# Substitutions in a minibinder against ComFB

The target is the late competence development protein ComFB from Gallaecimonas.

Target sequence: MHLSDEIHNLVERLLLDELNQSPPDLPSEEWADLCCLVLNKVQPRYVRHDVDALYYMGDGDWDNLRRQIKAAIKESLDFLTSEGARH

Starting binder sequence: SEAQIAEKEREIADLMRRITELLDLGDAANGEVQAAHDARVAAEGDSAPTRAVLRAGLKKTYAYYTEMIDPLVVDLKRVKRELEALLA

The predicted pose of the binder on its target:
Amino acid sequence: MHLSDEIHNLVERLLLDELNQSPPDLPSEEWADLCCLVLNKVQPRYVRHDVDALYYMGDGDWDNLRRQIKAAIKESLDFLTSEGARH
Amino acid sequence: SEAQIAEKEREIADLMRRITELLDLGDAANGEVQAAHDARVAAEGDSAPTRAVLRAGLKKTYAYYTEMIDPLVVDLKRVKRELEALLA
């Protein structure tokens, strides 16, 4: 059994959706750092298929999860740019 | 009826299959955009113009596949409600 072929983290899917909708201006290497930071801030939601979540999750749960991801992206971008340390 | 329930169940399975296929195609398209970016970085360096091309490609891919997926999600939720009504 290859676990990564059988289960998926919905948070990873939604993170990529948000980044593709509003891509940050980061060097390529920092994209992976951003994703790691966000994925460590938002509790994973494991599913067998991402489409199952579309069928079973209520709209409020979706909105709340997307909101958490957006907040985590903002916090992680602020960290990576170190703007507080440079000002 | 059982026949109506089975029909709704088949519609749901078809919609979920079609959404999954589009999600997979979007993933492949994003991979192609990233590969093109990597090649551009190798040739020109990692610069603001190079990153702007990447960002534009990612947004275009997102919009293209989202426009196809969103109506299917709307249909999926409608058929789910119809099935729930039949089972009530």

All structures and binding outcomes here are computed, not measured.

## Step 1: V41M and L76Y

What is the expected outcome of V41M with L76Y?

Prediction: Probably much weaker binding. In the binder, Leu76 on helix 2 lies against target Tyr55, while Val41 on helix 1 has no steady contact. The variant has no reliable pose. A bulkier tyrosine may crowd Tyr55, but either substitution could be responsible. The starting design remains the running best.

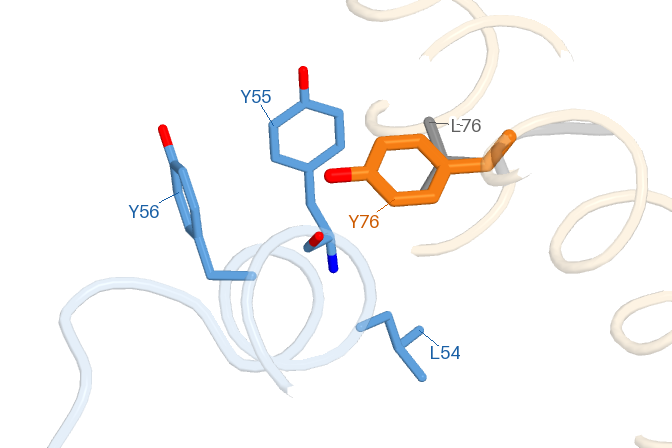
L76Y overlaid on the earlier pose near target Leu54, Tyr55 and Tyr56, with the old side chain gray, the new one orange and target residues blue. Throughout, dashed lines are the polar contacts of just the one model drawn; some don't hold up in repeat predictions, and the text doesn't count them.

## Step 2: L58Q

Does L58Q disrupt the binder's association with the target?

Prediction: Yes, association is disrupted. Binder Leu58, on helix 2, nestles against target Asn20, Pro23 and Trp31, whereas glutamine only grazes Asn20. Binder Arg55 also loses its salt bridge to target Asp25. A polar amide probably suits the proline and tryptophan rings poorly, and leucine stays.

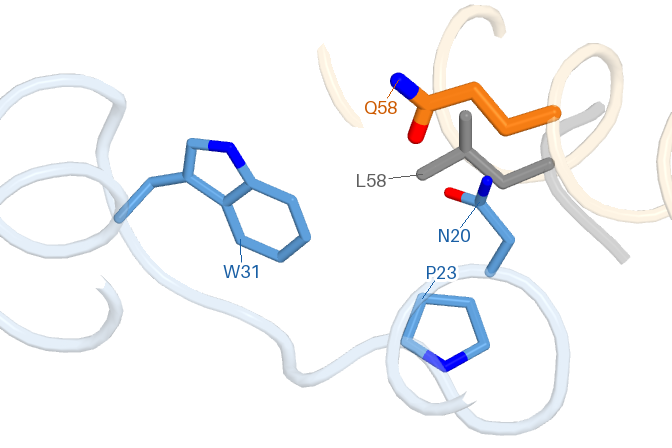
L58Q beside target Asn20, Pro23 and Trp31.

## Step 3: R51T and L54N

Is the R51T, L54N variant going to bind worse?

Prediction: Yes, far worse. Binder Arg51, on helix 2, pairs with target Asp25 and rests on Leu26 and Pro27. Short, neutral threonine makes none of these contacts, and binder position 54 has no steady partner before or after. The pose shifts and binder Arg55 also leaves Asp25. Lost charge pairing is a plausible cause, though L54N may contribute. Neither is kept.

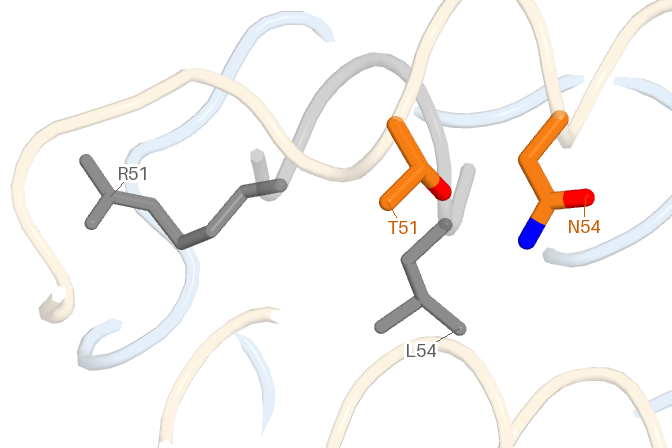
R51T and L54N with the old binder overlaid on the new pose, where no target residue is near enough to draw.

## Step 4: D46E and L76V

How do D46E and L76V affect recognition of the target?

Prediction: Recognition suffers. In the binder's loop, Glu46 preserves aspartate's contacts with target Pro27 and the Ser28 backbone, and adds a hydrogen bond to Ser28. The smaller Val76, however, no longer reaches target Tyr55. That lost packing may outweigh the gain, though the substitutions are not tested separately. Both are dropped.

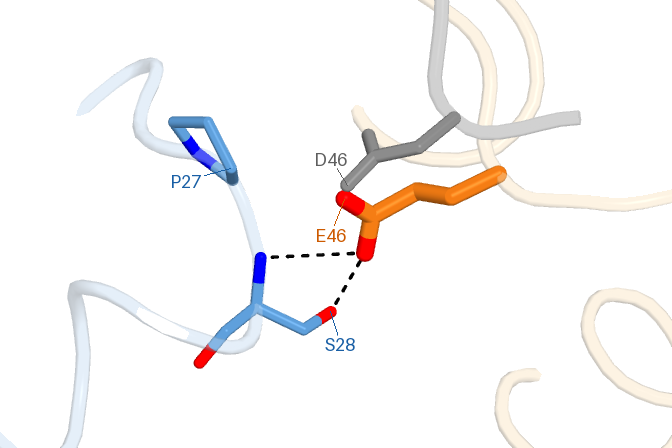
D46E beside target Pro27 and Ser28.

## Step 5: R55K and K80I

What binding outcome is expected from R55K with K80I?

Prediction: Probably greatly diminished binding. On binder helix 2, Arg55 lies along target Pro23 and pairs with Asp25, while Lys80 rests on target Tyr55 and hydrogen-bonds to its backbone. Isoleucine's side chain cannot make that bond, and lysine has less reach than arginine. With no dependable pose, their shares of the loss are unclear. The running best stands.

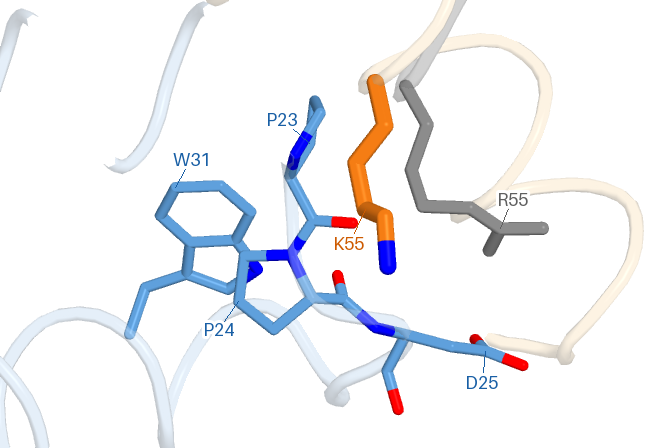
R55K overlaid on the earlier pose near target Pro23, Pro24, Asp25 and Trp31.

## Step 6: M16K

Does M16K disrupt association?

Prediction: Yes, severely. Binder Met16, on helix 1, covers target Val51 and Tyr55. Lysine retains Val51 and gains a salt bridge to Asp52, but loses Tyr55. The new charge pair apparently cannot replace nonpolar packing on this patch, so methionine stays.

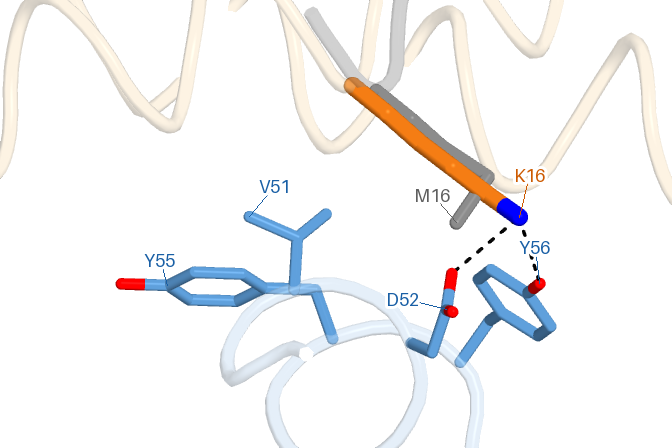
M16K beside target Val51, Asp52, Tyr55 and Tyr56.

## Step 7: R51H

Will the R51H variant bind worse?

Prediction: Yes, worse. Binder His51 touches target Ser28, giving up arginine's salt bridge to Asp25 and its packing on Leu26 and Pro27. Binder Asp46 also loses its backbone hydrogen bond to Ser28. Histidine is shorter and mostly uncharged, which probably suits this acidic target loop less well. Arginine stays.

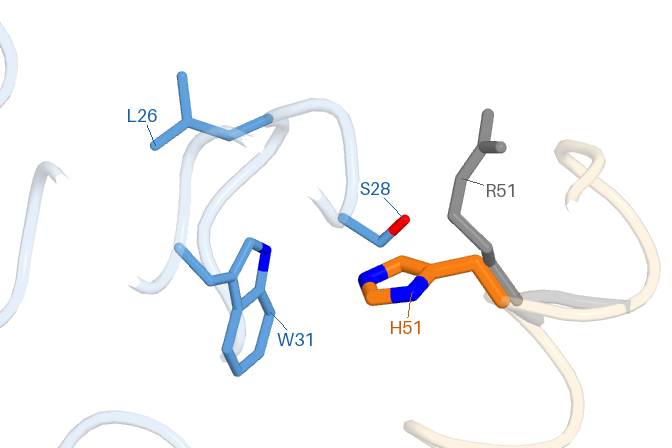
R51H near target Leu26, Ser28 and Trp31, with the old binder overlaid on the new pose.

## Step 8: L23F

What does L23F do to recognition of the target?

Prediction: Recognition improves. Binder Leu23, on helix 1, touches only target Arg13. Phenylalanine keeps that contact and extends to Asp50, Val51 and Leu54. The larger ring seems to fill space that leucine leaves open, covering nonpolar surface. The L23F variant becomes the running best.

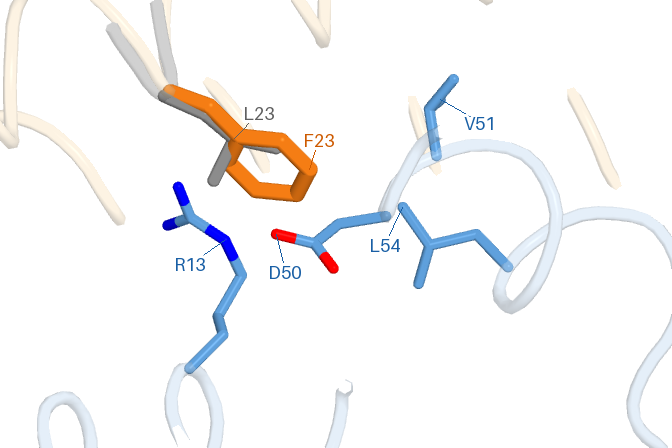
L23F beside target Arg13, Asp50, Val51 and Leu54.

## Step 9: K59L and Y62K

What is the expected outcome of K59L with Y62K?

Prediction: Probably much weaker binding. Binder Tyr62, on helix 2, spreads over target Asp17, Asn20 and Gln21, hydrogen-bonding to Gln21. Lys62 forms a salt bridge with Asp17 but loses the rest. Binder position 59, now leucine, trades target Pro23 for Asn20 and Gln21, and binder Arg51 separates from Asp25. Losing the ring may matter, but the effects are entangled. Neither is kept.

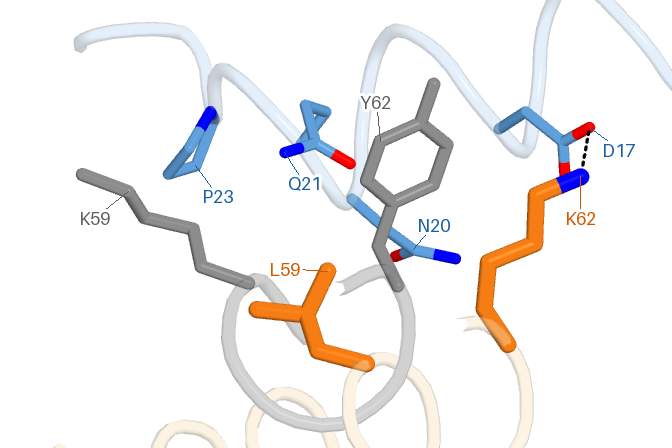
Y62K and K59L beside target Asp17, Asn20, Gln21 and Pro23.

## Step 10: F23Y and R51W

Do F23Y and R51W disrupt association?

Prediction: Yes, severely, and no credible pose emerges. Tyrosine adds a hydroxyl to the binder ring that sits against target Val51 and Leu54, while tryptophan removes the charge that pairs with target Asp25. Either could be costly. The running best is unchanged.

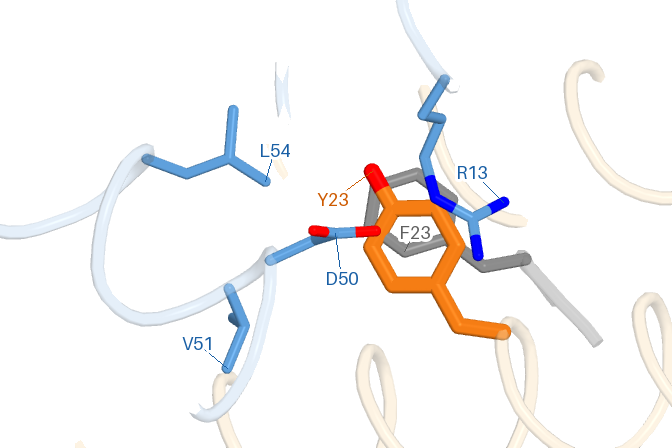
F23Y beside target Arg13, Asp50, Val51 and Leu54.

## Step 11: Y62F

Is the Y62F variant going to bind worse?

Prediction: Yes, far worse. Binder Phe62 still lies on target Asn20 and Gln21, but loses tyrosine's hydrogen bond to Gln21 and its packing on Asp17. With the surrounding binder residues as they are, those contacts appear important for holding this polar stretch of target helix. Tyrosine stays in the running best.

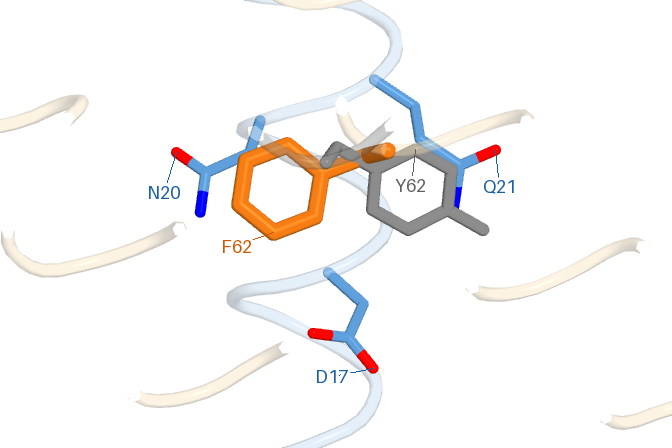
Y62F beside target Asp17, Asn20 and Gln21.

## Step 12: R55E

How does R55E affect recognition?

Prediction: Recognition suffers badly. Binder Glu55 has no steady contact, losing arginine's hold on target Pro23 and Asp25, and binder Arg51 loses its salt bridge too. Repulsion between glutamate and Asp25 is a likely cause. A new salt bridge from binder Arg81 to target Asp59 does not compensate, and arginine stays.

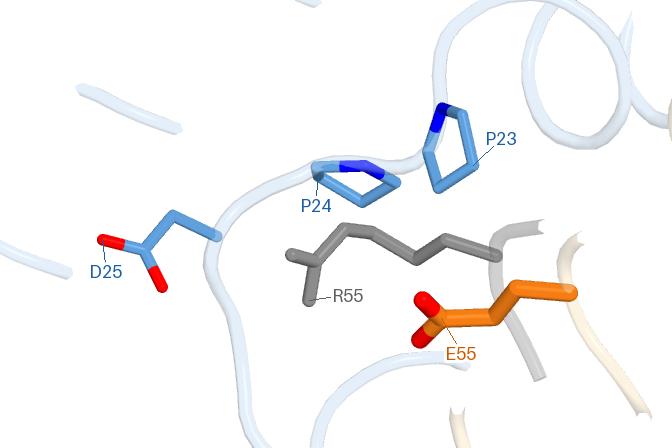
R55E beside target Pro23, Pro24 and Asp25.

## Step 13: H37L and R51H

What binding outcome is expected from H37L with R51H?

Prediction: Probably greatly diminished binding. Binder His37, on helix 1, hydrogen-bonds to target Ser28, which leucine cannot do. His51 again touches Ser28 instead of Asp25, and binder Arg55 also loses Asp25. The drop exceeds that of R51H alone, hinting that His37 matters, although step 7 starts from a different running best. Both are dropped.

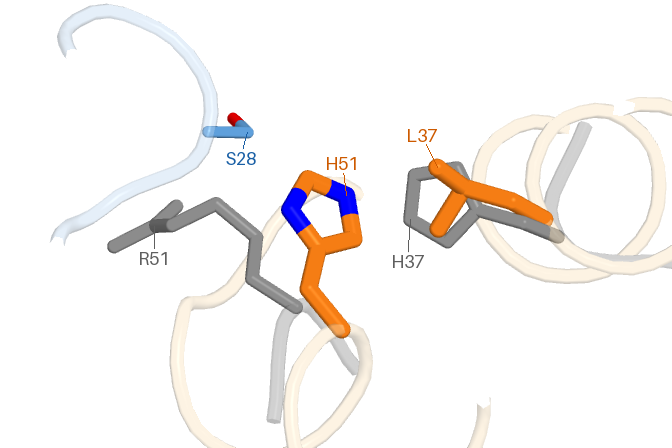
R51H and H37L near target Ser28, with the old binder overlaid on the new pose.

## Step 14: L58F and K77V

Do L58F and K77V disrupt association?

Prediction: Yes, severely. On binder helix 2, Leu58 fits against target Asn20 and Trp31, and Lys77 pairs with target Asp59. Phenylalanine may be too bulky, and valine cannot form a salt bridge. The variant lacks a trustworthy pose, so the cause is unresolved. Neither is kept.

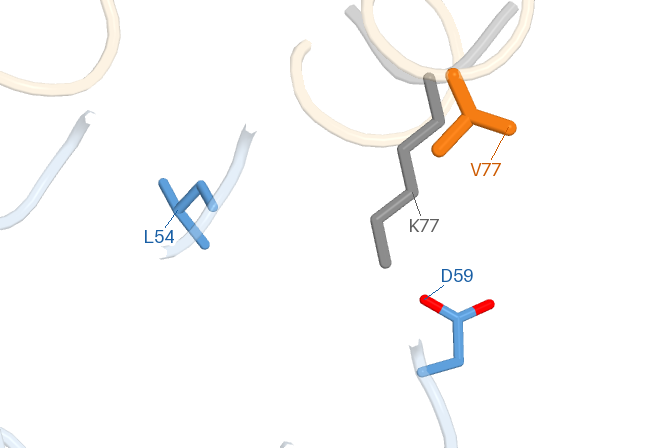
K77V overlaid on the earlier pose near target Leu54 and Asp59.

## Step 15: I12E

Will the I12E variant bind worse?

Prediction: Yes, far worse, with no reliable pose. Binder Ile12, on helix 1, leans on the ring of target Tyr55. Glutamate puts a water-seeking charge in place of that nonpolar contact, which probably explains the loss. Isoleucine stays.

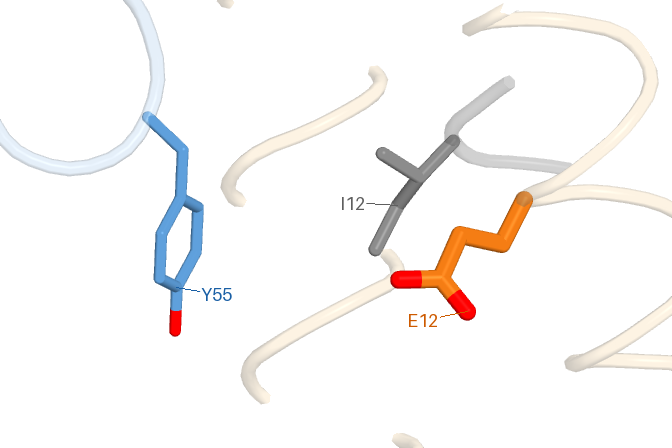
I12E beside target Tyr55.

## Step 16: R55K

What does R55K alone do to recognition?

Prediction: Recognition suffers. Binder Lys55 retains the contact with target Pro23 but loses both the packing and the salt bridge at Asp25. Positive charge alone seems insufficient, perhaps because pairing here needs arginine's longer reach and broad guanidinium group. The running best stands.

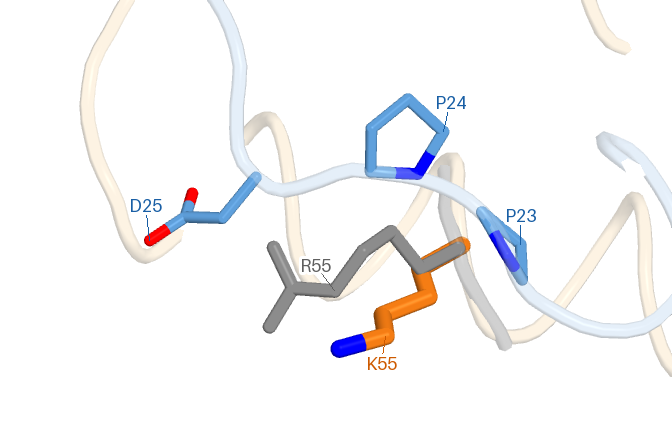
R55K beside target Pro23, Pro24 and Asp25.

## Step 17: N30L and Y62F

What is the expected outcome of N30L with Y62F?

Prediction: Probably improved binding. On binder helix 1, Asn30 only brushes target Asn20, whereas leucine settles against it, and binder Leu58 gives up its own Asn20 contact. Phe62 lacks the hydrogen bond to target Gln21 but covers Asp17, Asn20 and Gln21.

Y62F alone fares far worse on the same running best, so Leu30 makes the difference, perhaps by completing a snug nonpolar surface around Asn20. How N30L would fare with Tyr62 is untested. Both substitutions enter the running best.

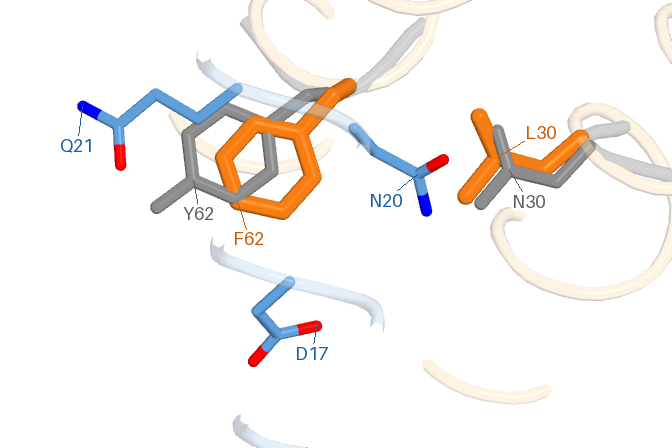
Y62F and N30L beside target Asp17, Asn20 and Gln21.

## Step 18: I12Q and R55W

Do I12Q and R55W disrupt association?

Prediction: Yes, severely, leaving no dependable pose. Glutamine replaces the binder's nonpolar contact with target Tyr55, and tryptophan cannot form a salt bridge with target Asp25. Both positions are sensitive in earlier steps, so either may be responsible. Neither is kept.

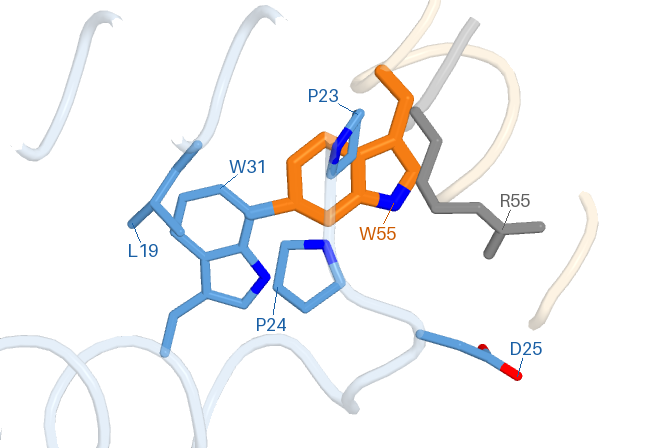
R55W beside target Leu19, Pro23, Pro24, Asp25 and Trp31.

## What the predictions favor

The best design overall carries L23F, N30L and Y62F. It is predicted to bind far better than the starting design, with a confidently modelled interface.

Final binder sequence: SEAQIAEKEREIADLMRRITELFDLGDAALGEVQAAHDARVAAEGDSAPTRAVLRAGLKKTFAYYTEMIDPLVVDLKRVKRELEALLA

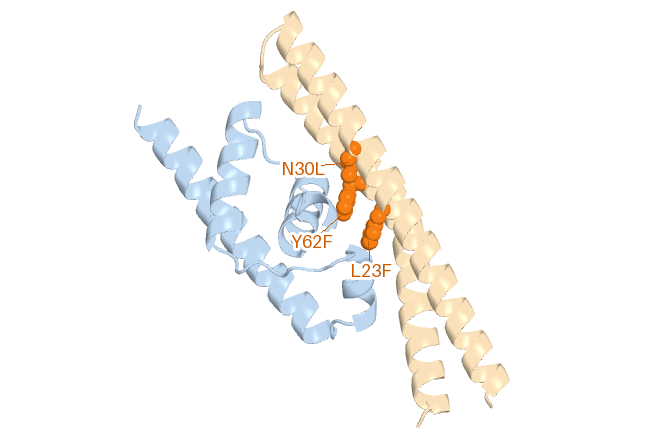
The final complex, with the target pale blue, the binder pale orange and side chains that differ from the start as orange spheres.

Around target Val51, Leu54 and Tyr55, the predictions favor nonpolar side chains: binder Ile12, Met16, Ile19, Leu76 and the larger Phe23. Charge at binder positions 12 or 16 is best avoided, even when it gains a salt bridge. Binder Lys77 and Lys80 border this patch, engaging target Asp59 and the Tyr55 backbone, though neither is changed in isolation.

At the target loop carrying Asp25, the predictions favor arginine at binder positions 51 and 55. Shorter, neutral or acidic replacements fare worse, and even lysine falls short at 55. Binder His37 and Asp46 supply hydrogen bonds to target Ser28, while position 58 prefers leucine to glutamine against target Pro23 and Trp31.

Along target Asp17, Asn20 and Gln21, the predictions favor an aromatic ring at binder position 62, with leucine at position 30. Removing the Tyr62 hydroxyl without that supporting leucine is best avoided.